# Shaping a minibinder for a weevil C-type lectin domain

The target is a C-type lectin domain-containing protein from weevils (Curculionoidea), and the sequence here may be just one domain of it.

Target sequence: MTSMQILLTIFSAICCISGASASNSTIKYYVSTDLQNWFQALINCKSAGMELAAIPTRKHQNDLSDYLNTFGYKEGYWLSGMNLGNGNYYWASTGSPVIYTNWLPNQPDNARLNENHMRGENCIQWGIYNNSKTSAWNDLYCGLTLKYICQQVETCN

Starting minibinder, 93 residues: EDFDEDFDPDFAKDFAENFDDQFEFFVDFLVDINPDMSEETEKKLYKDVKSSDEYEELKDKPKNLKDGDSFHDILVEIFLFMQRDMSKILEKQ

Backbone model:
Amino acid sequence: MTSMQILLTIFSAICCISGASASNSTIKYYVSTDLQNWFQALINCKSAGMELAAIPTRKHQNDLSDYLNTFGYKEGYWLSGMNLGNGNYYWASTGSPVIYTNWLPNQPDNARLNENHMRGENCIQWGIYNNSKTSAWNDLYCGLTLKYICQQVETCN
Amino acid sequence: EDFDEDFDPDFAKDFAENFDDQFEFFVDFLVDINPDMSEETEKKLYKDVKSSDEYEELKDKPKNLKDGDSFHDILVEIFLFMQRDMSKILEKQ
């Protein structure tokens, strides 16, 4: 093993340990072929070794939009954003609050689906509109069955 | 700035402090998406789950989250637990 190979190995390990400072994370996206409620989508992504997608920044929004547009994905999709009835949205995959937003106009509106419950629209859907040129978020009833987007975060490569 | 993958301790604490209400929200959701569930089965599921040792264990997990722990895993564990018990009760119905 050469000194250069040892140095490269040490550098890679340091980069992984301090991953945030290296900022070389990449995200791979997978669009489901099946329809699931939000909770089952969360479970399915985890079972595949991934997580239900989160959109914490404008860059993530633009990257996913470009991916979906490039590969012709034009439906509505579950993301990991939800509120637990308290009105505050969090990315369930990361446990981080939703700070960056890209809501459709007048959303979230928390529309009720069932008169017997105080529940409304608590889960975040990625929507595509304007003839597939614009993507934004809507709040939807978590029990609706949609395709969903899993993400896999890769670091230190 | 950049994506922050660390969980929010305030969210986890709030979730844990309100776990009974959060859990009731999840049970109500599971009932709504399972049209075969009778009112009697719903009451039994709710009662059996809240009295279990597993419920108390799950209630404490968010309180003990540390840097690097996955909140996603806790949510998945909660839903799998409830689905397991729901399936057992439905088989008796």

The binder's helix 1 lies across target F39 and the loops bearing L84, R119 and Y141. Its helix 4 rests on the target helix carrying L42, I43 and K46, while its N-terminal loop runs past target S96 and P97.

All structures and binding effects described here are computed, not measured. Each trial mutates the best design so far, called the reference, and is compared with it.

## The N-terminus and the middle of helix 4

Trial 1: What does E1H do at the tip of the binder's N-terminal loop, where E1 has no lasting contact with the target?

Result: The mutation is predicted to be harmless, ranking about level, and the reference stays. H1 finds no steady partner either, which probably explains the indifference.

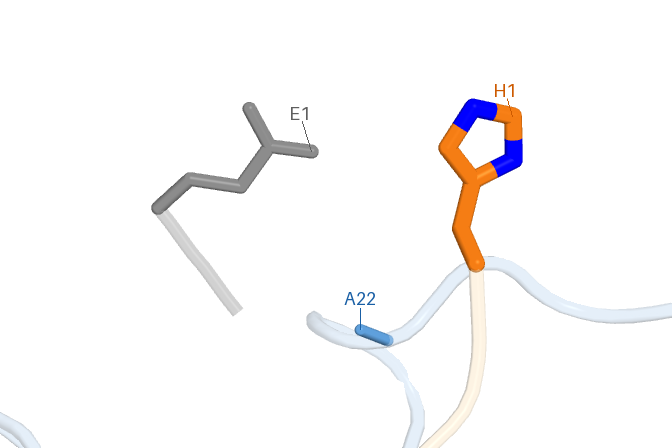
E1H near target A22, with the old binder overlaid on the new pose, the old side chain in gray, the new one in orange and the target in blue. Each close-up shows one of several predicted models, with close polar atoms joined by dashes; the discussion ignores those that don't recur across predictions.

Trial 2: Binder L75 sits against target L42 and A92. What happens when L75E puts a charge there?

Result: The design ranks lower and is set aside. It cannot be placed reliably on the target, plausibly because a carboxylate pays to shed its water and gets little back from nonpolar neighbors.

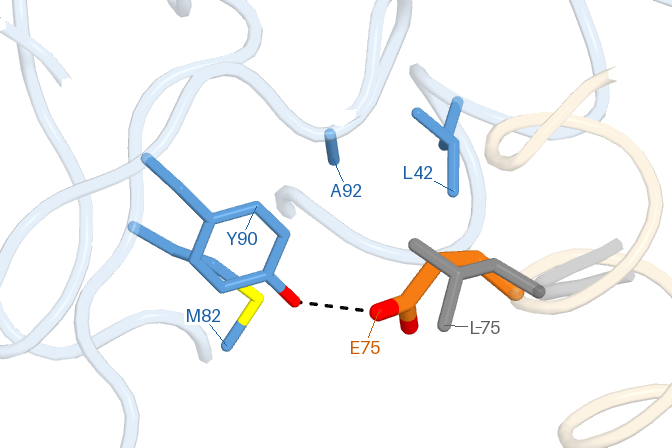
L75E among target L42, M82, Y90 and A92.

Trial 3: How does D4S/V76Q fare? In the binder's loop, D4 has no steady partner, while V76 on helix 4 nestles against target L42, I43 and K46.

Result: The pair is predicted to be harmful and is dropped. No dependable pose emerges. A polar amide in a largely hydrophobic patch is the likelier cause, though neither mutation is tested alone.

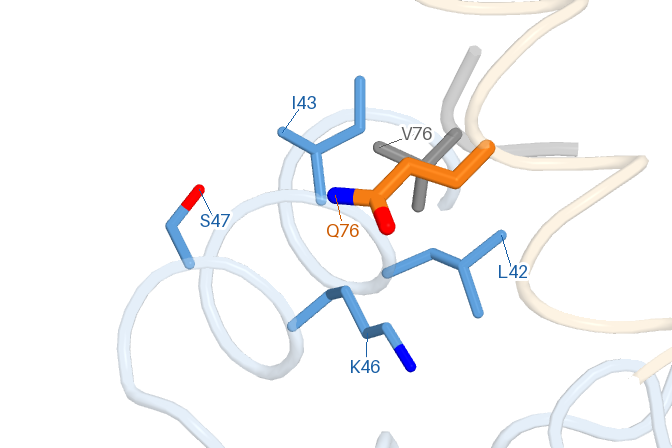
V76Q beside target L42, I43, K46 and S47.

## Helix 1 and the target's loops

Trial 4: Binder F25 touches target F39, R119 and N122. What comes of exchanging its ring for a flexible chain with F25M?

Result: This design ranks higher and becomes the reference. M25 lies against target M82 and N122. Elsewhere, binder N18 reaches target L84 and N86, and binder F79 meets target W38, although some other contacts go. Methionine may follow this surface more easily than a rigid ring while remaining hydrophobic.

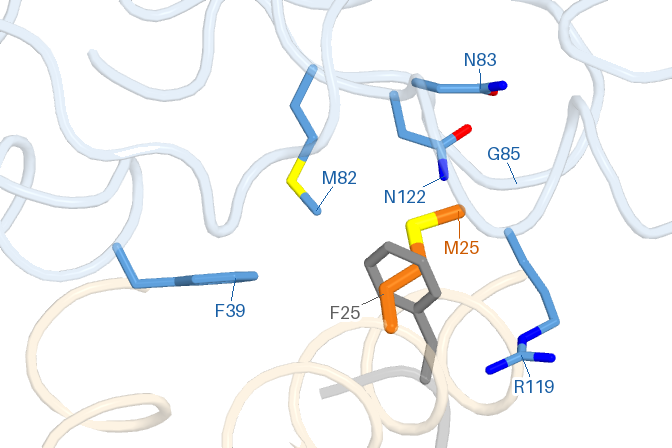
F25M with target F39, M82, R119 and N122 among its surroundings.

Trial 5: Earlier in helix 1, D14 only grazes target L84. What is the effect of making it hydrophobic with D14L?

Result: The mutation is predicted to be harmful, so D14 stays. L14 merely brushes target L84 and N86, and binder H72 gains a backbone hydrogen bond with target A92. The leucine may be left too exposed, but the contacts offer no clear explanation.

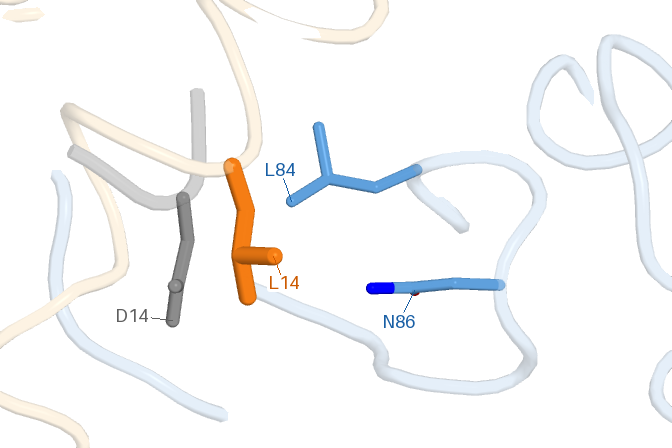
D14L next to target L84 and N86.

## The salt bridges

Trial 6: On helix 4, D73 rests against target K46 and forms a salt bridge with it. Does D73N, similar in shape but neutral, make a difference?

Result: It ranks lower and is not kept. The binder's placement becomes uncertain. Since the side chain hardly changes size, the charge is probably what matters opposite this lysine.

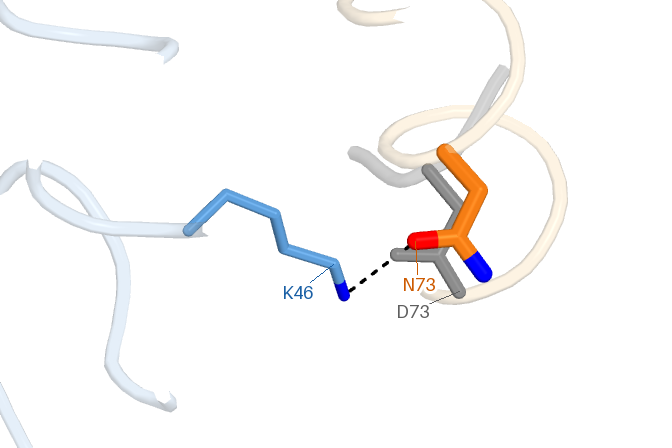
D73N opposite target K46.

Trial 7: On helix 1, D28 forms a salt bridge with target R119. What follows when D28Y installs an aromatic ring?

Result: D28Y is predicted to be harmful, and the reference stands. The tyrosine only skims target H117, M118 and Y141, while binder D32 picks up a salt bridge to the arginine. Such light contact apparently fails to repay the loss of the acid.

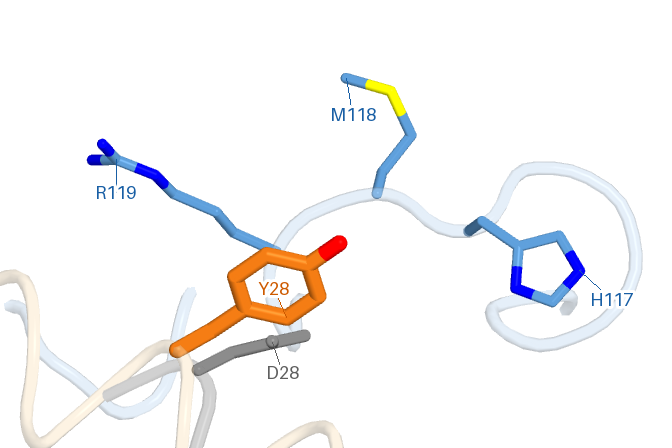
D28Y near target H117, M118 and R119.

## Around target F39, and the N-terminal loop

Trial 8: Binder F26 leans on target F39. How does the smaller, more polar side chain of F26T compare?

Result: The variant ranks lower and is discarded. It has no trustworthy pose. Threonine offers less hydrophobic surface, and its branching close to the backbone suits helices poorly, so either could contribute.

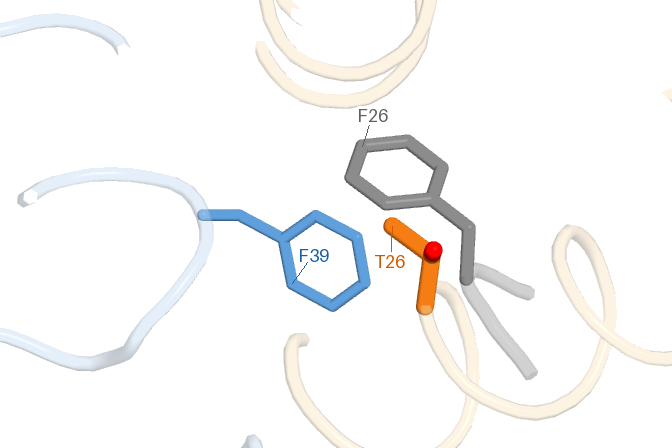
F26T beside target F39.

Trial 9: One turn along, binder F29 contacts target N37, F39 and G143. What if F29A cuts it back to a methyl group?

Result: The design ranks far higher, and F29A joins F25M in the reference. A29 still touches target F39. Binder D14, F15 and D28 gain packing against target Y90, L84 and Y141, respectively, while binder N18 leaves target L84. Changes spread this widely suggest that the large ring was keeping the helix from settling.

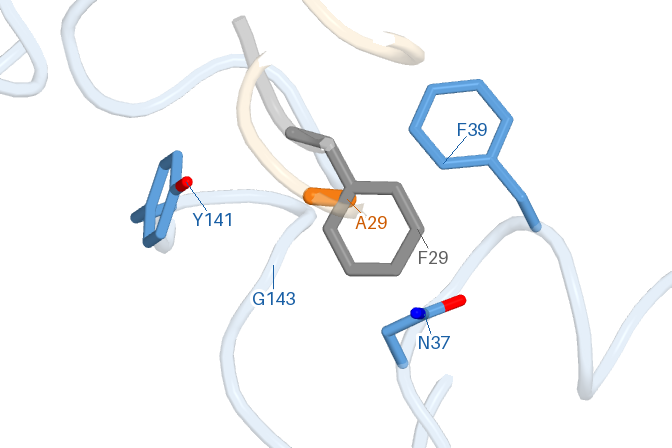
F29A among target N37, F39, Y141 and G143.

Trial 10: What does D6G/I33E do? Binder D6, in the loop, is only in glancing contact with target S96, and I33 on helix 1 has no steady partner.

Result: The pair is predicted to be helpful, and both mutations carry forward. G6 makes a backbone hydrogen bond with target S96, and E33 hydrogen-bonds to target N37. Binder F3 also meets target P56, and binder D32 gains a salt bridge with target R119. Glycine may free the loop while glutamate supplies a polar partner, but their contributions cannot be separated.

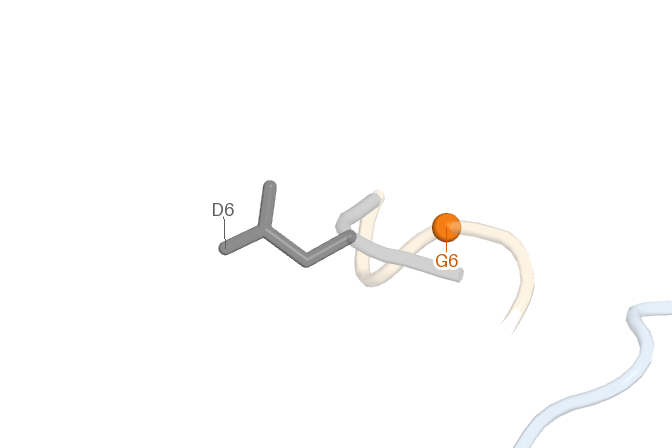
D6G, with no target residue near enough to appear.

## Helix 4 and the target's backbone

Trial 11: Binder H72 hydrogen-bonds to the backbone of target L42 and L52, and fits against target L42, K46, E51 and S93. How is H72V received?

Result: It ranks lower, leaving the reference unchanged. V72 retains only target K46 and S93, and neighboring binder residues F71 and D73 lose packing too. Valine seems too short for the site, and its side chain cannot form hydrogen bonds.

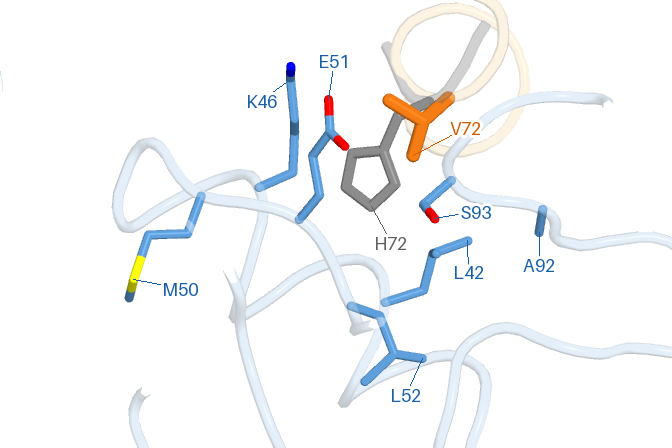
H72V with target residues including L42, K46, E51, L52 and S93.

Trial 12: What about H72Y, which replaces the same backbone-bonding histidine with a larger ring?

Result: This mutation is predicted to be harmless, with about the same rank, so the reference keeps H72. Y72 preserves the hydrogen bonds and packing, and also lies against target L52. Taken with valine, this suggests that the site prefers a ring with a hydrogen-bonding group.

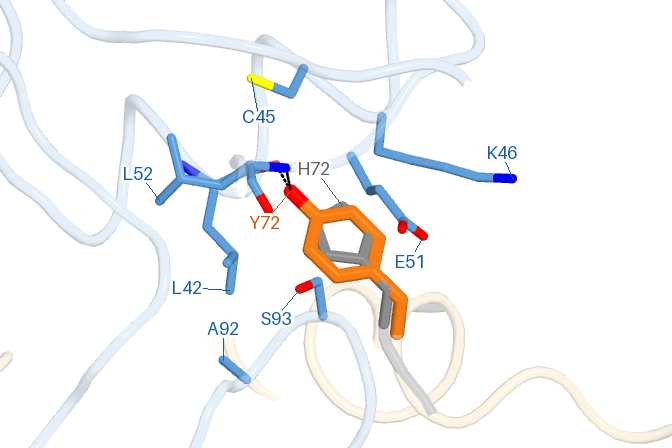
H72Y surrounded by target residues including L42, K46, E51, L52 and S93.

## Along helix 1 and the interface edges

Trial 13: Binder D14 now packs against target Y90 and hydrogen-bonds to target N88 and Y90, while binder F26 still meets target F39. What is the effect of D14H/F26I?

Result: The design ranks far lower, and neither mutation is kept. H14 holds the bond to target Y90 but loses N88, and I26 still touches target F39. The binder's N-terminal region shifts its contacts: F3 leaves target P56, and D8 and F11 lose target G95. Either mutation could be responsible, although isoleucine shares the branching of the threonine tried earlier at position 26.

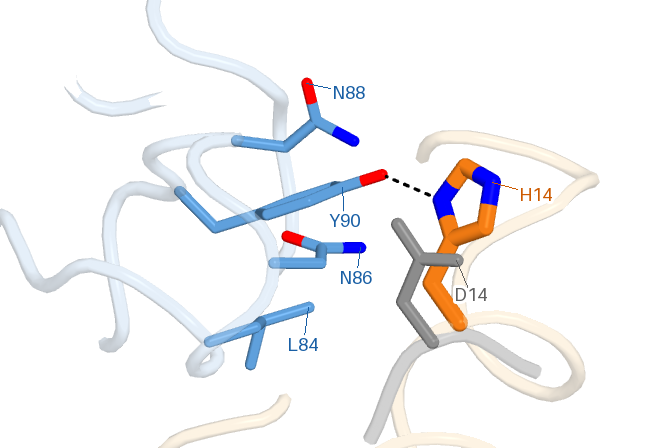
D14H near target L84, N86, N88 and Y90.

Trial 14: In the binder's loop, D2 lightly brushes target P56 and T57. Does removing its charge with D2Q matter?

Result: The rank is essentially unchanged, and the reference remains. Q2 has no persistent target contact, so this position probably contributes little.

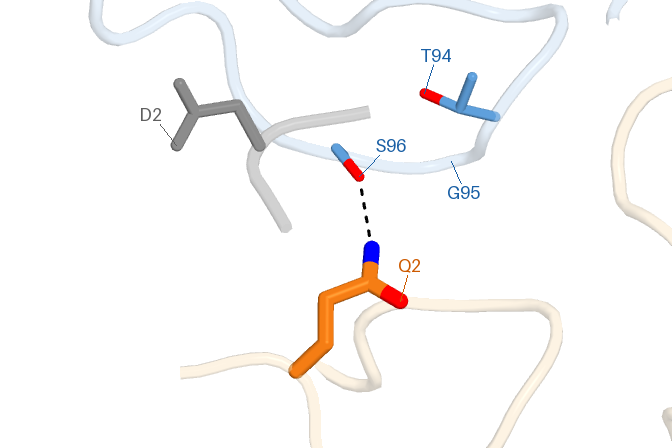
D2Q near target T94, G95 and S96, with the old binder overlaid on the new pose.

Trial 15: On helix 1, D32 forms a salt bridge with target R119 and both touches and hydrogen-bonds to target Y141. What happens with D32G?

Result: Removing the side chain is predicted to be harmful, so D32 stays. G32 makes no steady contact, though binder D28 takes up a salt bridge with target R119. The lost interactions with target Y141, along with glycine's tendency to loosen helices, may explain the drop.

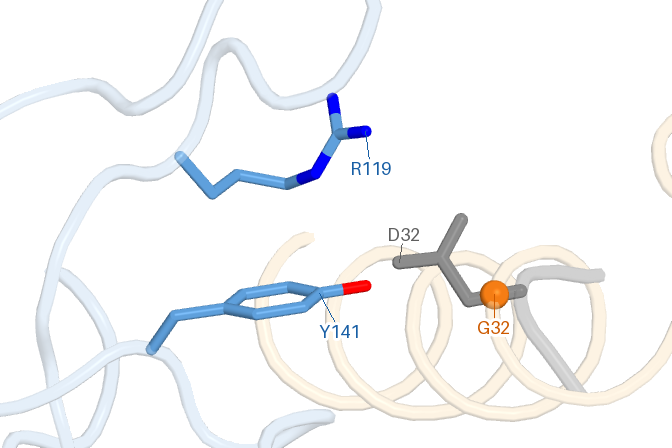
D32G beside target R119 and Y141.

## The whole interface

The best design is the one from trial 10, carrying D6G/F25M/F29A/I33E. It ranks far higher than the start, and its interface is predicted with confidence.

Final sequence: EDFDEGFDPDFAKDFAENFDDQFEMFVDALVDENPDMSEETEKKLYKDVKSSDEYEELKDKPKNLKDGDSFHDILVEIFLFMQRDMSKILEKQ

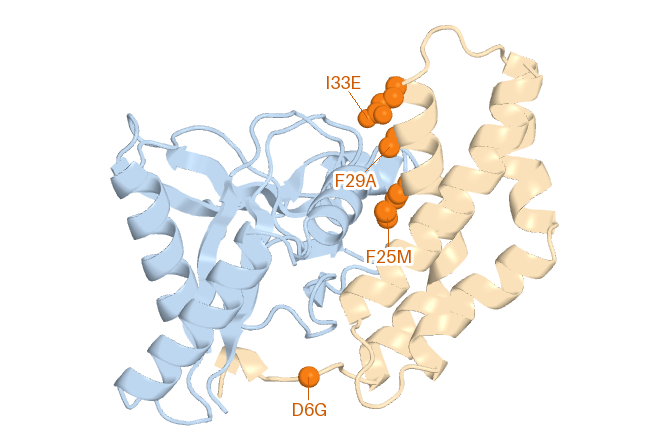
The final complex, with the target in pale blue, the binder in pale orange and the side chains that differ from the start as orange spheres.

On helix 4, the predictions favor hydrophobic side chains at binder position 75 and probably 76, facing the patch around target L42. They also favor an acid at binder 73 for target K46, and a hydrogen-bonding ring, histidine or tyrosine, at binder 72.

On helix 1, the preferred size around target F39 depends on position: flexible methionine at 25, phenylalanine at 26 and small alanine at 29, the source of the largest predicted gain. Aspartates are favored at binder 28 and 32, near target R119 and Y141, and probably at binder 14, near target N88 and Y90. Binder G6 and E33 are supported as a pair, while positions 1 and 2 appear tolerant.

The predictions argue against putting polar groups into the hydrophobic face of helix 4, removing the interface acids, placing short branched side chains at binder 26 or 72, or keeping a bulky ring at binder 29.